Biochemist: The target is a Streptomyces transferase: MHDQRERTGPAHAEVAEVWPRDGRIRVIGHAVGAPSGTGTLVVRLRGAEDTELRLPAEGRDTRFEAAVPLAELAAATPDGERVWDLYLAPDGHDGTLRLGRHLDDVRGKKKIFTYPAQRAAGREFEPYYTVQDNLSIACDRGGGR

The starting antibody Fv is: VH: QVQLQESGPGLVKPSETLSLTCTVSGFTDIDLKIHWVRQAPGKGLEWLGVINLKGKTIYNTPFTSRLTISVDTSKNQFSLKLSSVTAADTAVYYCARMSDDAFDHWGQGTLVTVSS VL: EIVLTQSPDFQSVTPKEKVTITCRASQSVITELHWYQQKPDQSPKLLIKHATILESGIPSRFSGSGSGTDFTLTINSLEAEDAATYYCQQSKDYPLTFGQGTKLEIK

The two are predicted to dock like this:
């Protein structure tokens, strides 16, 4: 574990695919700097210290797959424009790995990897990449825009 | 912790190329990006561009024809070159890095004066 | 490009008073809005990230609020050391942009 981190940089969860459809946001990727992708997808409300959803992450080797049900997300999202940040908590690993897309050579990921928004319970949810190429979910971006 | 230090000549003649180096110490990781920001005397902050460890860049639109940002990972050095400078390019130049999408580490800045 | 407009441009204030500085974005930045303090001859210093989250080591008299297009930095009991220029900055989209700055002076 520690040796791989030193050779490849800090641990993270590398996103391969995002499927925002059917009332959920499904993510597929690989744990980097951890031995397994099996564990928990942790979805944390930005700016709210103790608000998170924990969802199963199914893994094989370092590969993981998880889904965020929008009904649960909507029920937990306070009023206003909000952001949820995504992390993987692999079984047997101390701490969490931020989901991001760092290992390909595509620059400007915010403008190239765009995803459709979905509505749930009167709220609009859209996965997006931050300026640091990490995966987040916006709620009611631009007042519903 | 990450530390950043800018260096380069303090005086550049008009029409020549401004060349600066940012040396990064502490730690280089997979998501490290180095941003360049400048501040003309008495003016506000202006973002110039960003580079990642693979050398991929994004430049602010007014600078796309004059600005080159590069990296030498063997030396942990990031370089900025701005060609065809005028007095309007006189500024303090900073390199900075982000954590949680915000600039949490800045170099001390280096003043570059463009003067004949 | 997202333009950030701060108000006021400068303000002369008395110690221990409450100070508010506003930042208005030309389009929504959700909560991707950050605040910096810059004292004379120093680099900018991060105060608040993501509109409301106080950076480690920053005194609790600083706070931030807002989302979307309207944001506020508050200093609840101004101290003399808070004389500085304050900038908002958005990281929602490239190019990254800063507000024009708000200079606070002590009376």
């Amino acid at each position: 574990m520690h040796d791989q981190r030193e050779r490849t940089g800090p641990a993270h969860a590398e996103v391969a695919e995002v499927w925002p459809r059917d009332g959920r946001i499904r993510v597929i990727g690989h744990a980097v700097g951890a031995p397994s992708g099996t564990g928990t997808l942790v979805v944390r409300l930005r700016g709210a210290e103790d608000t998170e959803l924990r969802l199963p992450a199914e893994g094989r080797d370092t590969r993981f797959e998880a889904a965020v049900p929008l009904a649960e997300l909507a029920a937990a999202t306070p009023d206003g424009e909000r952001v949820w940040d995504l992390y993987l908590a692999p079984d047997g690993h101390d701490g969490t790995l931020r989901l991001g897309r760092h290992l390909d050579d595509v620059r400007g990921k915010k403008k190239i990897f765009t995803y459709p928004a979905q509505r749930a319970a009167g709220r609009e949810f859209e996965p997006y990449y931050t300026v640091q190429d990490n995966l987040s979910i916006a709620c009611d971006r631009g007042g519903g825009r | 912790q990450v530390q950043l230090q800018e260096s380069g000549p303090g005086l550049v003649k008009p029409s020549e190329t401004l060349s600066l180096t940012c040396t990064v110490s502490g730690f280089t990781d997979i998501d490290l990006k180095i941003h360049w920001v400048r501040q003309a005397p008495g003016k506000g902050l202006e973002w110039l561009g960003v580079i990642n460890l693979k050398g991929k860049t994004i430049y602010n639109t007014p600078f796309t024809s004059r600005l080159t940002i590069s990296v030498d990972t063997s030396k942990n050095q990031f370089s900025l070159k701005l060609s065809s400078v005028t007095a309007a390019d006189t500024a303090v130049y900073y390199c900075a890095r982000m954590s949680d999408d915000a600039f949490d580490h800045w170099g001390q800045g280096t003043l570059v004066t463009v003067s004949s | 490009e997202i333009v950030l407009t701060q108000s006021p441009d400068f303000q002369s204030v008395t110690p221990k008073e409450k100070v508010t500085i506003t930042c208005r974005a030309s389009q929504s930045v959700i909560t991707e809005l950050h605040w910096y303090q810059q004292k004379p001859d120093q680099s900018p210093k991060l105060l608040i990230k993501h509109a409301t989250i106080l950076e480690s080591g920053i005194p609790s008299r600083f706070s931030g609020s807002g989302s979307g297009t309207d944001f506020t930095l508050t200093i609840n009991s101004l101290e003399a050391e808070d004389a500085a220029t304050y900038y908002c900055q958005q990281s929602k989209d490239y190019p990254l942009t800063f507000g024009q700055g708000t200079k606070l002076e002590i009376k």

All structures and binding effects discussed here are computed predictions rather than measurements.

Numbering each chain sequentially, with H: for heavy, L: for light and no prefix for the target, what happens with H:I30L in CDR-H1 and L:S28N in CDR-L1?

Structural biologist: Predicted binding is reduced. H:I30 rests against H12 and L103, whereas leucine meets P10 instead, and H:K54 loses its hydrogen bond to the D104 backbone. L:N28 keeps serine's hydrogen bond to E81 and adds contact with G142. The altered heavy-chain packing may be the cost, but the pairing leaves that uncertain. Neither substitution is kept.

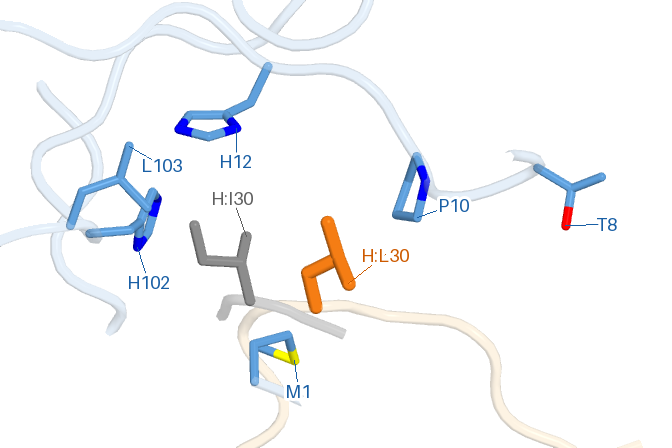
H:I30L near P10, H12 and L103, with the old side chain gray, the new one orange and target residues blue. Here and below, any dashes link polar atoms that lie close in one sampled model; the discussion ignores those that don't recur across predictions.

Biochemist: What about L:Y94M in CDR-L3?

Structural biologist: Computed binding goes down sharply. Tyrosine both packs against V131 and hydrogen-bonds to its backbone. Methionine preserves the packing but has no hydroxyl to donate that bond, which suggests that nonpolar contact alone is insufficient here. Tyrosine stays.

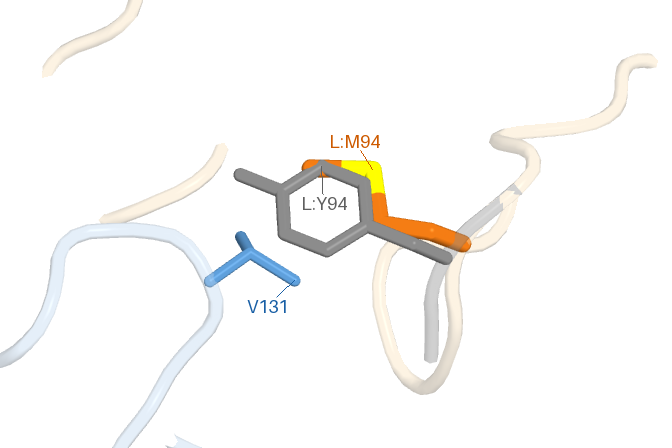
L:Y94M beside target residue V131.

Biochemist: And H:F27A with L:T31M, in the first CDR of each chain?

Structural biologist: Predicted binding is essentially unchanged, so the parent sequence stands. Neither H:F27 nor its replacement engages the target consistently. L:T31 only grazes R46, E81 and V83, and methionine, despite its length, merely brushes the first two.

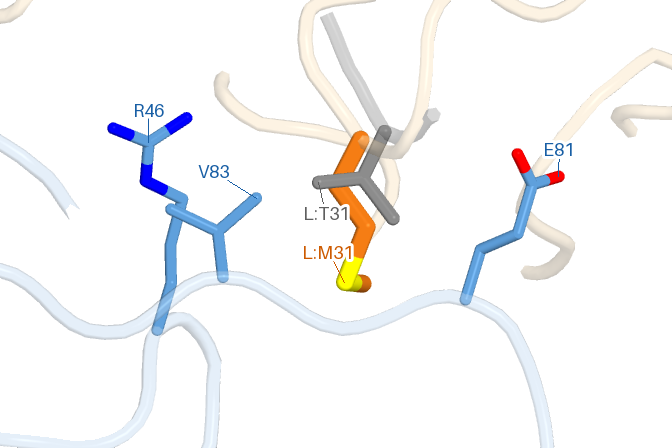
L:T31M with target residues R46, E81 and V83.

Biochemist: How does L:S28H fare together with L:S91M in CDR-L3?

Structural biologist: That variant is far inferior by the score and is dropped. Histidine lies against G142 but gives up the hydrogen bond to E81, which also loses its bond to the framework backbone at L:G68. L:M91 turns a glancing contact with V131 into packing. Either releasing E81 or adding bulk beside V131 could be responsible.

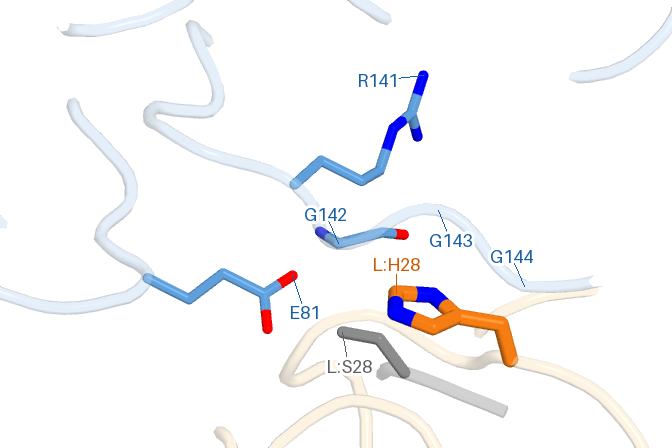
L:S28H near target residues E81, R141 and G142.

Biochemist: What comes of H:M98V in CDR-H3 plus L:I53S in CDR-L2?

Structural biologist: Predicted binding is greatly reduced, and both are discarded. In the parent sequence, H:M98 lies against V131 and Q132, with its backbone hydrogen-bonded to Q132, while L:I53 covers G47. Both replacements offer less nonpolar surface, but the variant cannot be placed reliably on the target, so there are no new contacts to interpret.

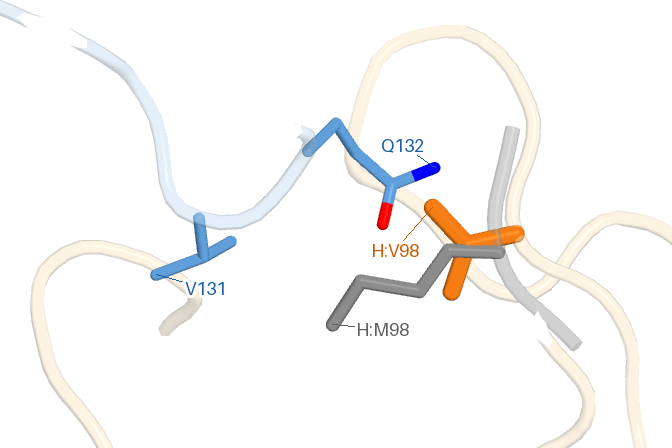
H:M98V with target residues V131 and Q132.

Biochemist: What about H:K33W in CDR-H1 with L:T31I?

Structural biologist: Predicted binding is improved, and this becomes the parent sequence. Lysine's salt bridge to D133 and hydrogen bond to the V131 backbone give way to tryptophan packing across Q132 and D133. L:I31 settles against R46 and V83, which threonine only skimmed. The added packing seems to outweigh those losses and others, namely H:D31 contact with H102 and the hydrogen bonds from H:K54 to D104 and H:D101 to T130. Neither substitution can be credited alone.

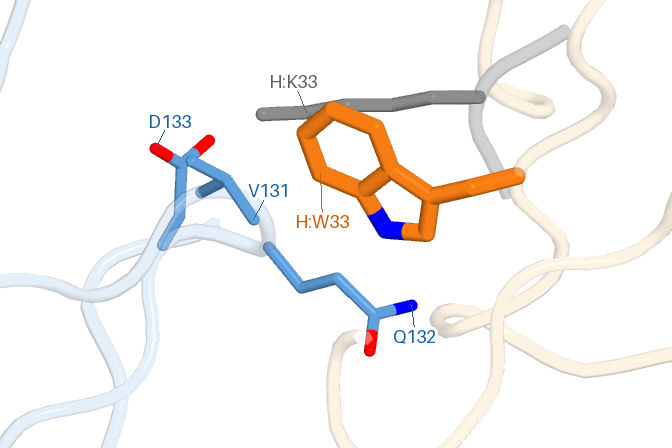
H:K33W beside target residues V131, Q132 and D133.

Biochemist: What does H:W33N do at that same position?

Structural biologist: Computed binding goes down, so tryptophan is retained. Asparagine hardly reaches Q132 and loses the packing on D133. H:K56 gains contact with D105 and is no longer close to the like-charged K109, but that does not compensate. The broad indole ring apparently covers this surface better than a small amide.

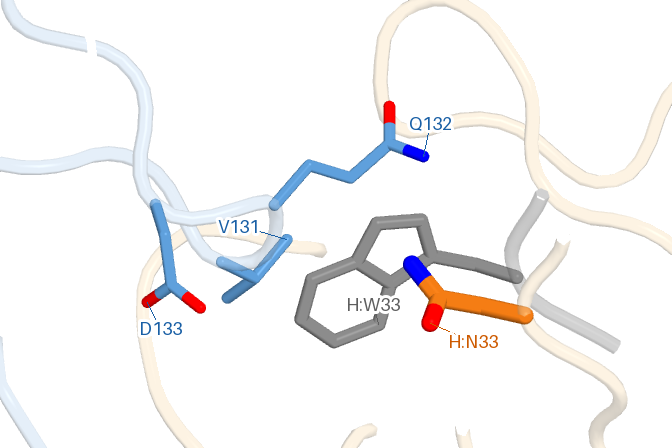
H:W33N beside target residues V131, Q132 and D133.

Biochemist: And L:H50Q in CDR-L2 combined with L:D93L in CDR-L3?

Structural biologist: The variant is about level by the score and is not adopted. Glutamine keeps histidine's packing against R46 and adds a hydrogen bond to it. Leucine forfeits aspartate's salt bridge to K110 and only grazes V131, while the L:K92 backbone also loses its bond to K110. Gains and losses may cancel.

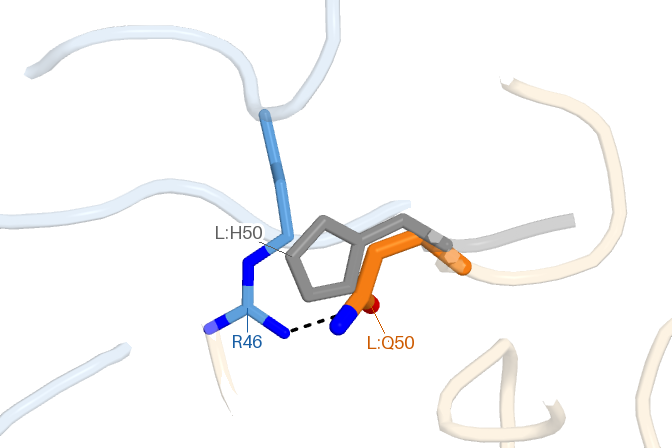
L:H50Q next to target residue R46.

Biochemist: How about H:T28S in CDR-H1 and H:D100E in CDR-H3?

Structural biologist: Computed binding hardly moves, and neither is carried forward. H:T28 has no lasting target contact, nor does serine. H:D100 hydrogen-bonds to Q132 through its backbone, which glutamate also does, so the longer side chain plausibly adds little.

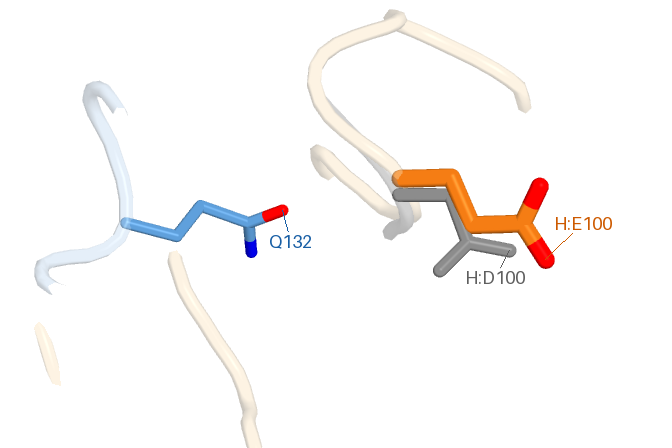
H:D100E next to target residue Q132.

Biochemist: What is the effect of L:K92L in CDR-L3?

Structural biologist: Computed binding goes up, and leucine joins the parent sequence. Lysine places a positive charge near K110, and leucine removes it while preserving the backbone hydrogen bond to that residue. Nearby, L:D93 gains a salt bridge to R141, L:I30 packs against R141 and L:E32 against R46, although the L:G68 bond to E81 is lost. Relieving repulsion probably lets the light chain fit this basic patch better.

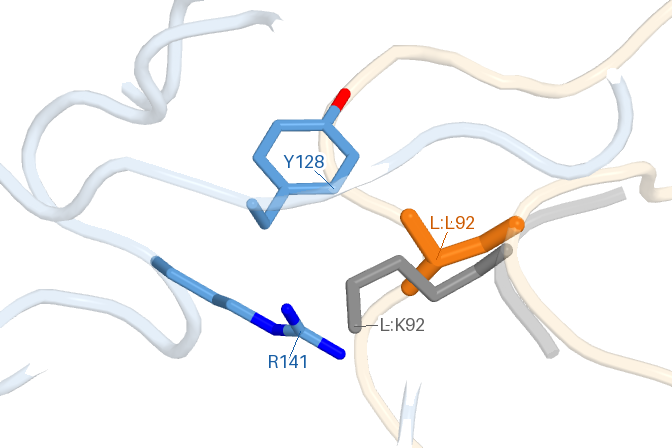
L:K92L with target residues Y128 and R141.

Biochemist: What happens with H:D31S in CDR-H1 and L:Y94S?

Structural biologist: Predicted binding is much reduced, so the parent sequence stays. H:S31 loses aspartate's contact with P10 and just brushes H102. L:S94 loses both tyrosine's hydrogen bond and its packing at V131. L:L96 picks up contact there, but H:M98 loses its V131 packing and its backbone bond to Q132. Serine's hydroxyl presumably lacks the reach of tyrosine's, which fits the L:Y94M result, though H:D31S may contribute.

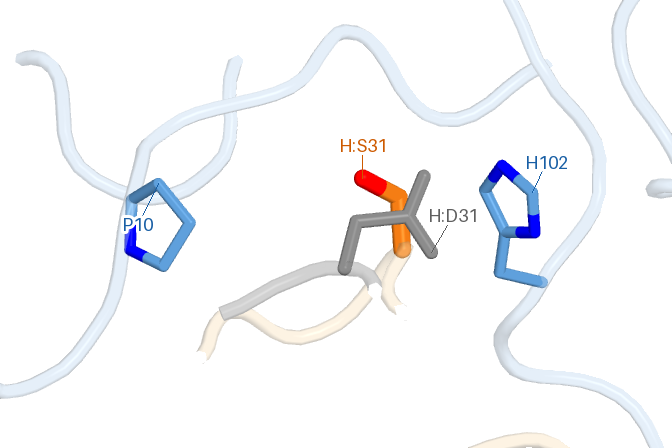
H:D31S near target residues P10 and H102.

Biochemist: And H:T28S by itself?

Structural biologist: Predicted binding is practically unchanged, and threonine remains. Neither residue holds a contact with the target, so removing a methyl group appears to matter little.

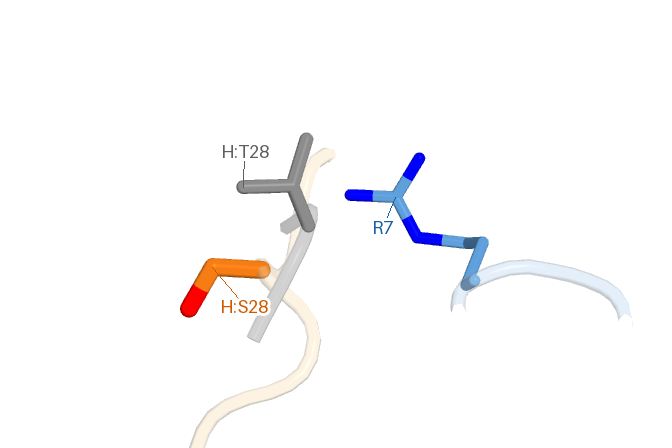
H:T28S with target residue R7.

Biochemist: How does the variant with H:M98F and L:D93F compare?

Structural biologist: It is inferior by the score and is set aside. H:F98 reproduces methionine's contacts with V131 and Q132, although H:D101 stops packing against V131. L:F93 lies against K110 and R141 but cannot form aspartate's salt bridges to them. Losing that charge pairing is a plausible cost, yet it is not isolated, and L:D93L is tolerated alongside L:H50Q in a parent sequence lacking the R141 bridge.

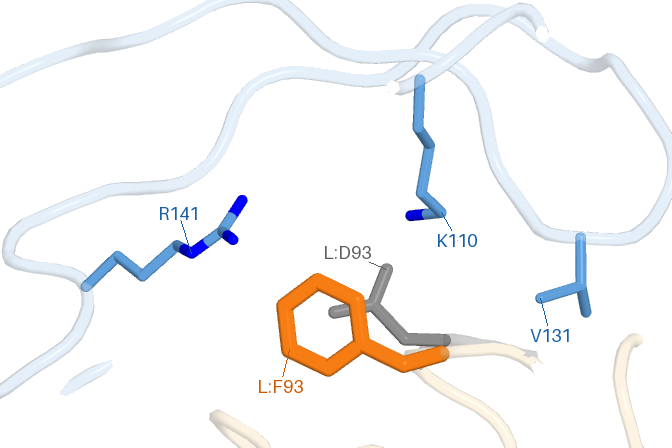
L:D93F among target residues K110, V131 and R141.

Biochemist: What does H:K56I do in CDR-H2?

Structural biologist: Computed binding stays about the same, so lysine is kept. It forms a salt bridge with D133 but also sits near the positive K109. Isoleucine removes both the attraction and the repulsion and leans on R107, apparently an even trade.

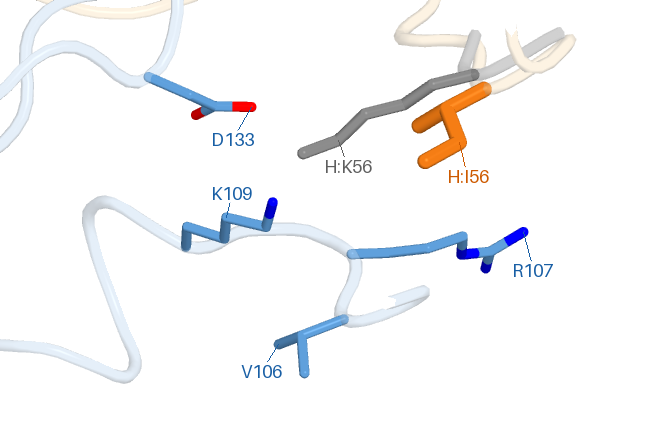
H:K56I near target residues R107, K109 and D133.

Biochemist: And H:S99Y in CDR-H3?

Structural biologist: There is no appreciable change in predicted binding, and serine stays. Both residues only skim Q132, so the added ring finds no new packing.

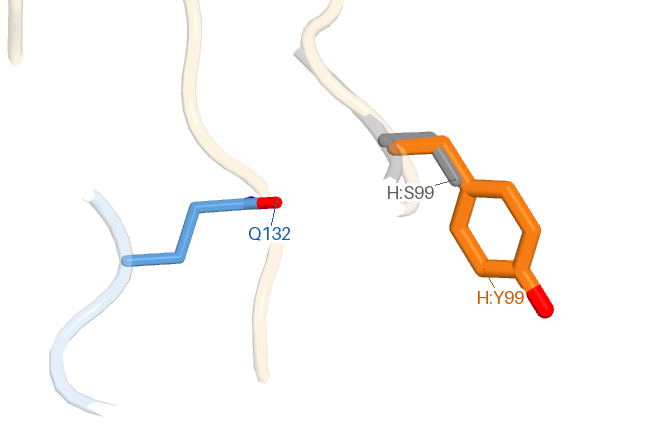
H:S99Y beside target residue Q132.

Biochemist: Which design is best overall?

Structural biologist: The one carrying H:K33W, L:T31I and L:K92L. Its predicted binding is greatly improved over the start, and its interface is modelled with confidence.

Its sequence is: VH: QVQLQESGPGLVKPSETLSLTCTVSGFTDIDLWIHWVRQAPGKGLEWLGVINLKGKTIYNTPFTSRLTISVDTSKNQFSLKLSSVTAADTAVYYCARMSDDAFDHWGQGTLVTVSS VL: EIVLTQSPDFQSVTPKEKVTITCRASQSVIIELHWYQQKPDQSPKLLIKHATILESGIPSRFSGSGSGTDFTLTINSLEAEDAATYYCQQSLDYPLTFGQGTKLEIK

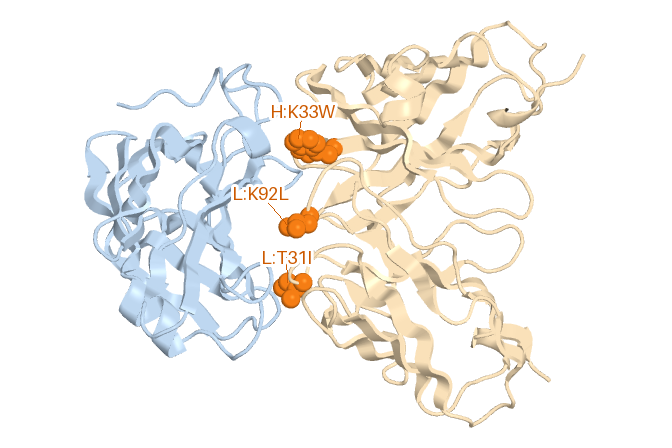
The whole final complex, with the target pale blue, the binder pale orange and side chains that differ from the start as orange spheres.

Biochemist: What does this target want from a binder?

Structural biologist: The predictions favor large side chains around V131, Q132 and D133. That means tyrosine at L:94 to pack and reach the target backbone, tryptophan at H:33 for broad coverage, and probably methionine at H:98, though its replacements appear only in pairs. Backbone hydrogen bonds from CDR-H3 hold Q132.

Near K110 and R141, they favor neutral leucine over lysine at L:92 and, less certainly, aspartate at L:93. The best model also pairs R46 with the acidic H:D101 and L:E32, packs isoleucines at L:30, L:31 and L:53, and hydrogen-bonds L:S28 to E81.

They argue against positive charge at L:92, a small amide at H:33 and giving up the tyrosine at L:94. Substitutions at positions that scarcely meet the target, such as H:28 and H:99, offer little predicted gain.